Target, an HTH arsR-type domain-containing protein from Bacteria candidate phyla: MNNLQLHEQYLKVLASKKRLHILLYLRRNKLATVNELADAIDLKKQATSKHLRILRLAKIVKPNKKGLFVKYRLALPQEKMVRQVLSVIQ

Starting binder, a nanobody: QVQLQESGGGLVQPGGSLRLSCAASGLTFSNYEIGWFRQAPGKEREFVAMIVWISGYTDYADSVKGRFTISRDNGKNTVYLQMDSLKPEDTAVYYCAARNLFALGDFTAGAELSWGQGTQVTVSS

Co-folded model of the target and the binder:
Amino acid sequence: MNNLQLHEQYLKVLASKKRLHILLYLRRNKLATVNELADAIDLKKQATSKHLRILRLAKIVKPNKKGLFVKYRLALPQEKMVRQVLSVIQ
Amino acid sequence: QVQLQESGGGLVQPGGSLRLSCAASGLTFSNYEIGWFRQAPGKEREFVAMIVWISGYTDYADSVKGRFTISRDNGKNTVYLQMDSLKPEDTAVYYCAARNLFALGDFTAGAELSWGQGTQVTVSS
Repeated sequence: MNNLQLHEQYLKVLASKKRLHILLYLRRNKLATVNELADAIDLKKQATSKHLRILRLAKIVKPNKKGLFVKYRLALPQEKMVRQVLSVIQ
Repeated sequence: QVQLQESGGGLVQPGGSLRLSCAASGLTFSNYEIGWFRQAPGKEREFVAMIVWISGYTDYADSVKGRFTISRDNGKNTVYLQMDSLKPEDTAVYYCAARNLFALGDFTAGAELSWGQGTQVTVSS
């Protein structure tokens, strides 16, 4: 897969206002539960979980299962395209 | 819309190995989940392994974990299933399946999957 195809693929994953909002929130707050993210982005829990699944399968976010609740964080190392997009849209 | 072609099935002795291939035509796998299901005679089709194309995220059924490895070749638009330490209970028709990453539901539940025609794997002495 050439570099341009890889960029296109990640841009499609990021092509959602709600997914971008999740990522900006996690950059600011480090960790969040599904309920905290749902409240922050003004979306129902179920719809928020579906966005988180897409981001998790793309390895952009990572769930933390330690403790009573699952909390999400930005994955490290983070995909370069994702870092660049987030640096621009602040 | 996605056309999937499996290959690599056959007859193998217990403990042997086979490598299945799934090639796509008509599109690239860019934002797809791709994987394998299998169906033994008289049983329901069951999840075996999956890979998320863009990230390389993988998941396996417990029954094959440690013995089977799913991988991809971006240059050939192809997904592979390396099957090692094969057992008679692995005998089944193996189906390649693909789904858009943005589809609702879990890949393992079989919703909204495109299917290949299947390839027979037989593990017998």

The site is mostly helical, with hydrophobic target residues (V13, I54, L57) alongside basic ones (K50, R53, R56). Numbering runs sequentially along each chain, without an antibody scheme. All structures and outcomes here are predictions, with no measurements behind them. Each candidate mutates the reference, the best binder so far.

## Candidate 1

Problem: In CDR3, binder F102 lies against target V13 and I54. What does F102→Y do?

Solution: The candidate ranks worse and has no reliable pose. The added hydroxyl may be awkward beside these nonpolar residues, at least in this background.

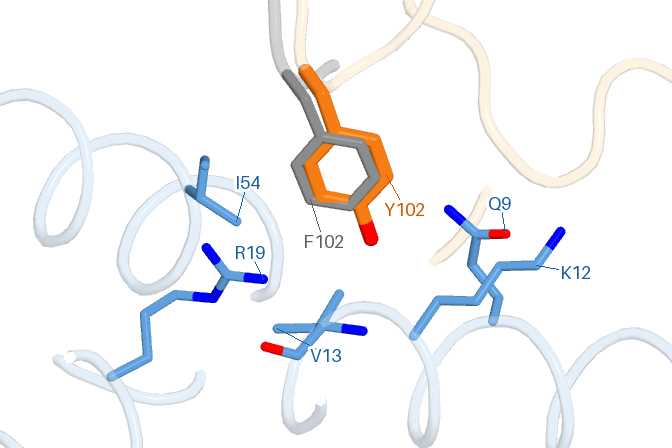
F102→Y near target V13 and I54, with the old side chain gray, the new one orange and target residues blue. In every panel, a dashed line is a polar contact in that particular model; the text goes by what most predictions agree on, which may be fewer bonds.

## Candidate 2

Problem: Binder V52, in CDR2, touches target L57. How does V52→T fare?

Solution: The calculation disfavors it and cannot place the binder with confidence. Threonine keeps valine's shape but swaps a methyl for a hydroxyl, probably a poor partner for leucine.

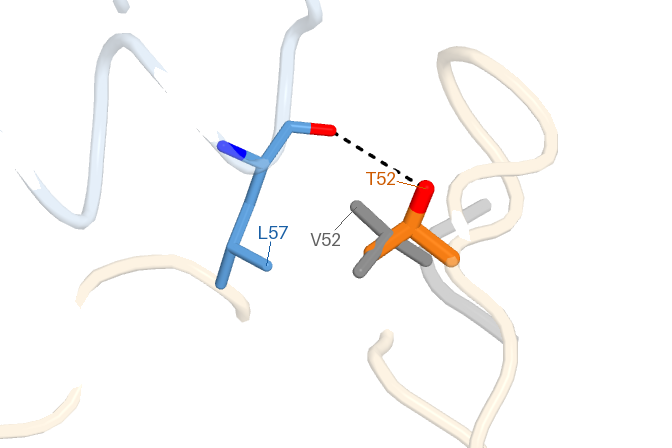
V52→T beside target L57.

## Candidate 3

Problem: What if F102→S puts a small side chain against target V13 and I54?

Solution: A predicted loss follows, with an uncertain pose. Serine presumably leaves bare the hydrophobic surface that the ring covers.

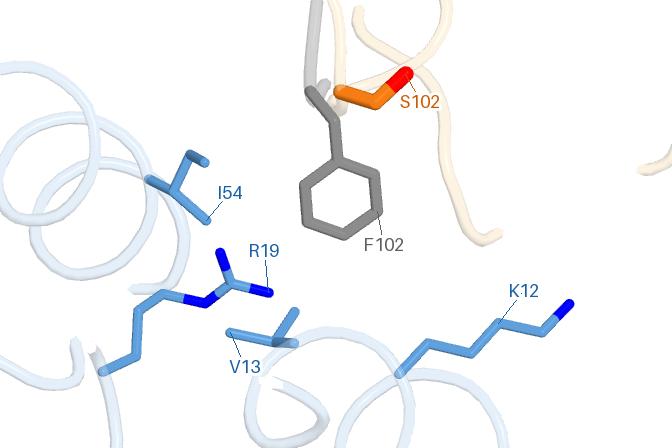
F102→S laid onto the reference pose, near target V13 and I54.

## Candidate 4

Problem: Binder I54, in CDR2, rests on target Q9 and Y10. Does I54→L matter?

Solution: The modelled interface improves, and this becomes the reference. Leucine keeps the same partners, while binder S55 loses a backbone hydrogen bond to target K59. The contacts do not explain the gain, though leucine's branching may fit more comfortably.

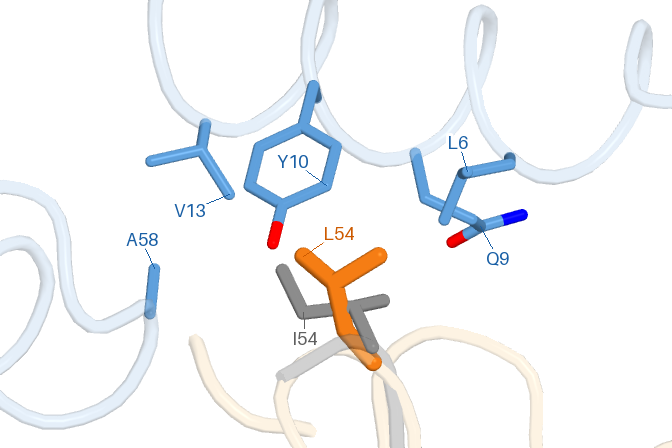
I54→L near target Q9 and Y10.

## Candidate 5

Problem: Binder E33, in CDR1, forms a salt bridge with target R53. What follows from E33→N?

Solution: The predicted loss is large, and no dependable pose emerges. Shorter and neutral, asparagine cannot form the salt bridge, which may matter all the more because binder R99 brings a like charge close to target R53.

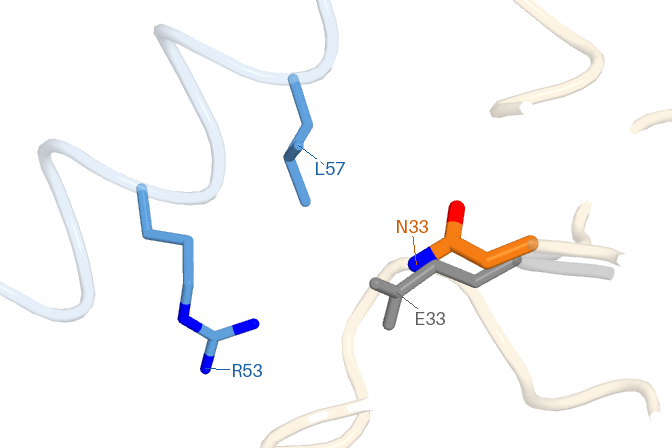
E33→N near target R53 and L57.

## Candidate 6

Problem: Binder T28, in CDR1, only grazes target Q5. What does T28→S change?

Solution: The ranking is essentially unchanged, and the reference stays. Serine makes no lasting target contact, suggesting a peripheral position. Binder S30 now touches target M1, while binder N31 loses a backbone hydrogen bond to target Q9.

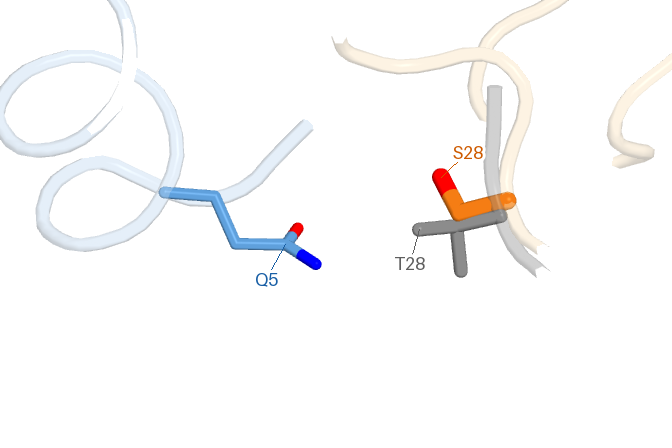
T28→S near target Q5.

## Candidate 7

Problem: Binder V52 meets target L57, and binder F102 meets target V13 and I54. How do V52→F and F102→I fare together?

Solution: The pair ranks far worse, with no trustworthy placement. A ring may crowd position 52, or isoleucine may underfill position 102; their effects cannot be separated.

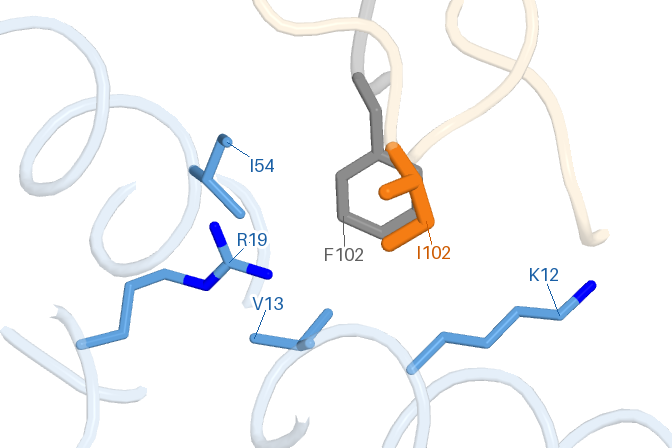
F102→I near target V13 and I54.

## Candidate 8

Problem: Binder Y57, in CDR2, hydrogen-bonds to target R56 and lies against target L57 and K59. What happens with Y57→H?

Solution: The modelled interface deteriorates. Histidine keeps the packing but loses the bond to R56, plausibly because it lacks tyrosine's far-reaching hydroxyl. The contacts of binder S30 and N31 shift as in candidate 6.

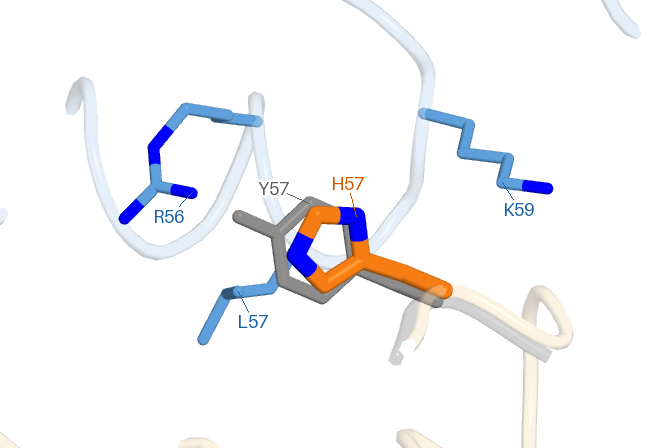
Y57→H near target R56, L57 and K59.

## Candidate 9

Problem: Binder L101, in CDR3, leans on target L57. How does L101→M compare?

Solution: This is expected to be a stronger binder and becomes the reference. Methionine still touches L57, and binder N31 loses its backbone bond to target Q9. No new contact accounts for the gain; the flexible side chain may simply settle better.

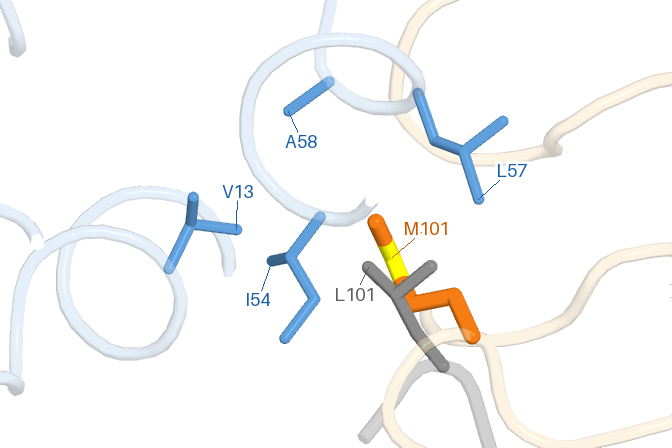
L101→M near target V13, I54, L57 and A58.

## Candidate 10

Problem: Binder Y57 bonds to target R56 and packs against target L57 and K59. What about a larger ring, Y57→W?

Solution: It ranks worse. Tryptophan preserves the packing, and binder S55 regains its backbone bond to target K59, but the bond to R56 disappears. That points to the hydroxyl mattering more than ring size.

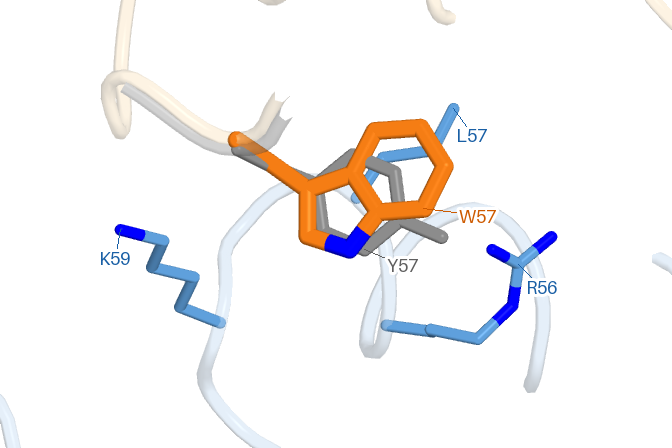
Y57→W near target R56, L57 and K59.

## Candidate 11

Problem: V52→L lengthens the binder side chain facing target L57. What is the effect?

Solution: The calculation strongly disfavors it, leaving the pose unresolved. Leucine is hydrophobic too, so size or branching is the likely difficulty. Together with threonine's result, this suggests a snug, nonpolar space.

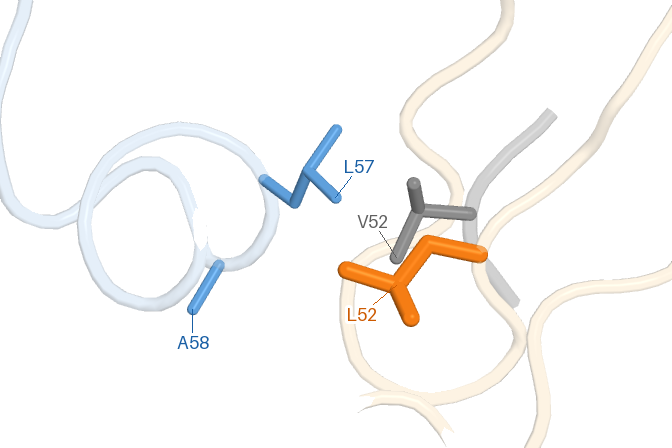
V52→L near target L57 and A58.

## Candidate 12

Problem: Binder S55, in CDR2, hydrogen-bonds to the backbone of target L57 and touches target A58 and K59. What does S55→N bring?

Solution: It brings a large predicted loss. Yet asparagine bonds to the backbones of L57 and A58, touches K59 and bonds to it through its own backbone, while binder S30 gains a bond to target Q9. These contacts do not explain the result; strain or the cost of burying an amide might.

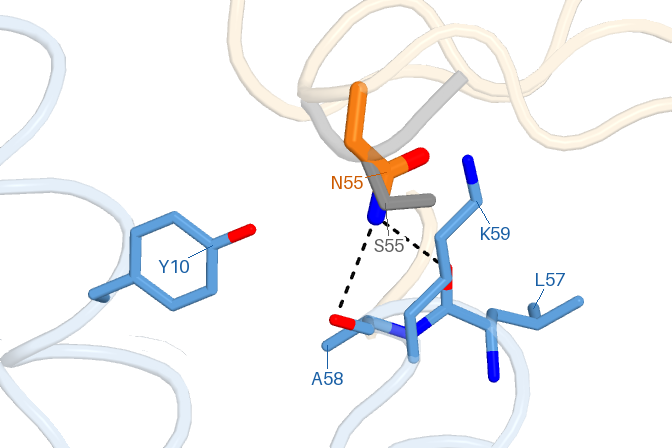
S55→N near target L57, A58 and K59.

## Candidate 13

Problem: Binder F102 now contacts target K12, V13 and I54, while binder T108, also in CDR3, has no lasting target contact. How do F102→Y and T108→R fare together?

Solution: The pair is favored by the calculation, and both are carried forward. Tyrosine keeps only the contact with target I54, and arginine finds no steady partner, so the contacts offer no explanation. F102→Y alone ranks worse in candidate 1, but that background also lacks binder L54 and M101, so neither mutation can take the credit.

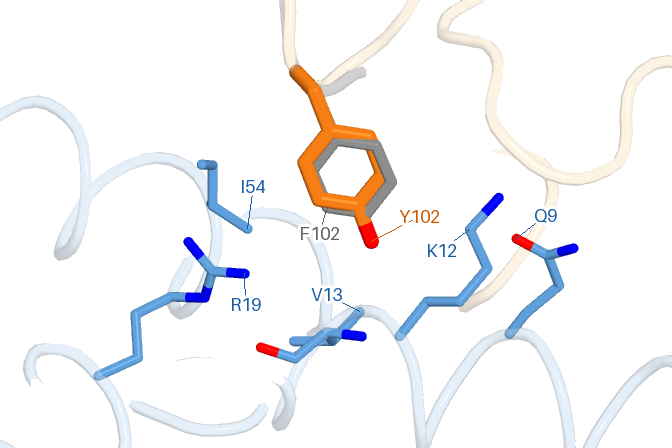
F102→Y near target K12, V13 and I54.

## Candidate 14

Problem: In the updated reference, binder Y57 still bonds to target R56 and touches target L57 and K59. How does Y57→W fare here?

Solution: A weaker binder is expected. Once again the packing survives and the hydrogen bond does not, supporting a role for the hydroxyl.

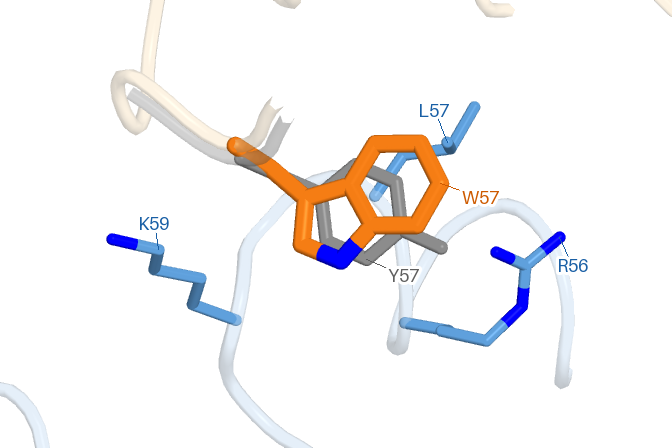
Y57→W beside target R56, L57 and K59.

## Candidate 15

Problem: Binder L54 touches target M1, Q9 and Y10. What comes of L54→W?

Solution: The result is a predicted gain and a new reference. Tryptophan keeps those partners and reaches target L6, V13 and A58, probably covering hydrophobic surface that leucine leaves open. Binder Y57 adds packing against target R56, while binder S30 and S55 lose their packing against target Q9 and K59, respectively.

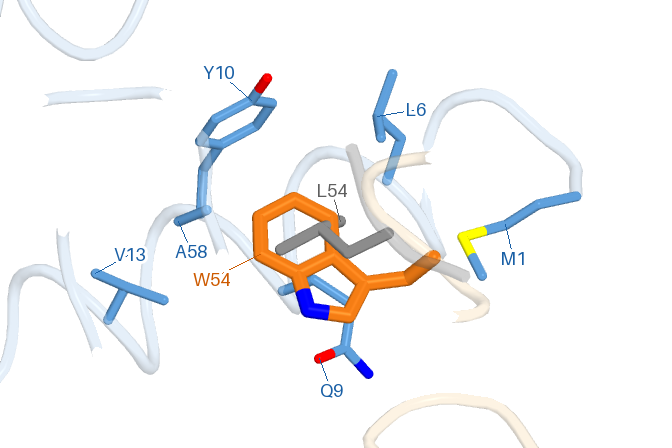
L54→W among target M1, L6, Q9, Y10, V13 and A58.

## Candidate 16

Problem: Binder V52 touches target L57, and binder D106, in CDR3, packs against target R53 and forms a salt bridge with it. What do V52→M and D106→N do together?

Solution: The candidate ranks far worse, and its pose is unreliable. Methionine may crowd position 52, and asparagine removes a charge that pairs with R53. Either or both could be responsible.

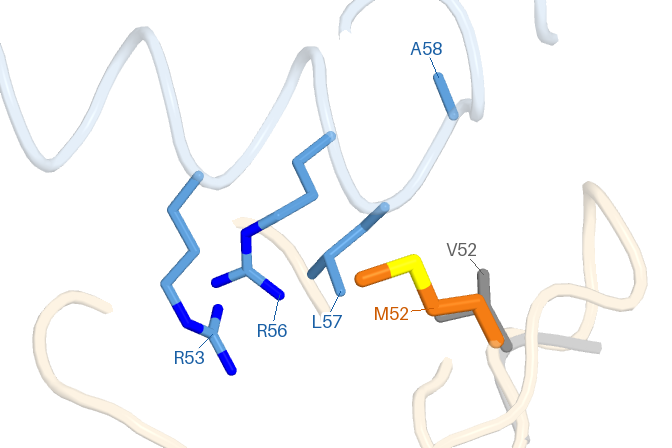
V52→M laid onto the reference pose, near target R53 and L57.

## What the target wants

Candidate 15 is the best overall, carrying I54→W (by way of leucine), L101→M, F102→Y and T108→R. It ranks far better than the start, with a confidently predicted interface.

Final binder: QVQLQESGGGLVQPGGSLRLSCAASGLTFSNYEIGWFRQAPGKEREFVAMIVWWSGYTDYADSVKGRFTISRDNGKNTVYLQMDSLKPEDTAVYYCAARNMYALGDFRAGAELSWGQGTQVTVSS

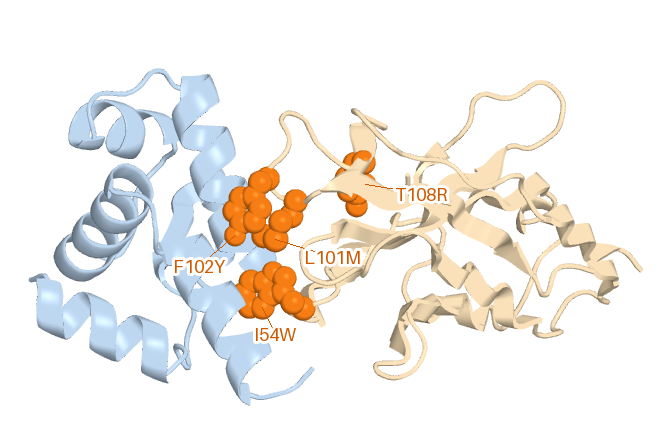
The final complex, with the target pale blue, the binder pale orange and side chains that differ from the start as orange spheres.

The predictions favor hydrophobic side chains sized to their sites: a broad tryptophan at binder position 54, across target L6, Y10 and V13, and a compact valine at 52 and a flexible methionine at 101, both against target L57. They favor an aromatic ring at 102 against target I54, though tyrosine gains only alongside other changes.

Among polar contacts, they favor binder E33 paired with target R53, binder Y57 bonded to target R56, and a small serine at 55 against the backbone of target L57. Binder D106 also pairs with R53, although its contribution is never isolated.

They disfavor polarity or extra bulk at binder position 52, losing the acid at 33, asparagine at 55, serine at 102, and rings at 57 that give up tyrosine's hydrogen bond.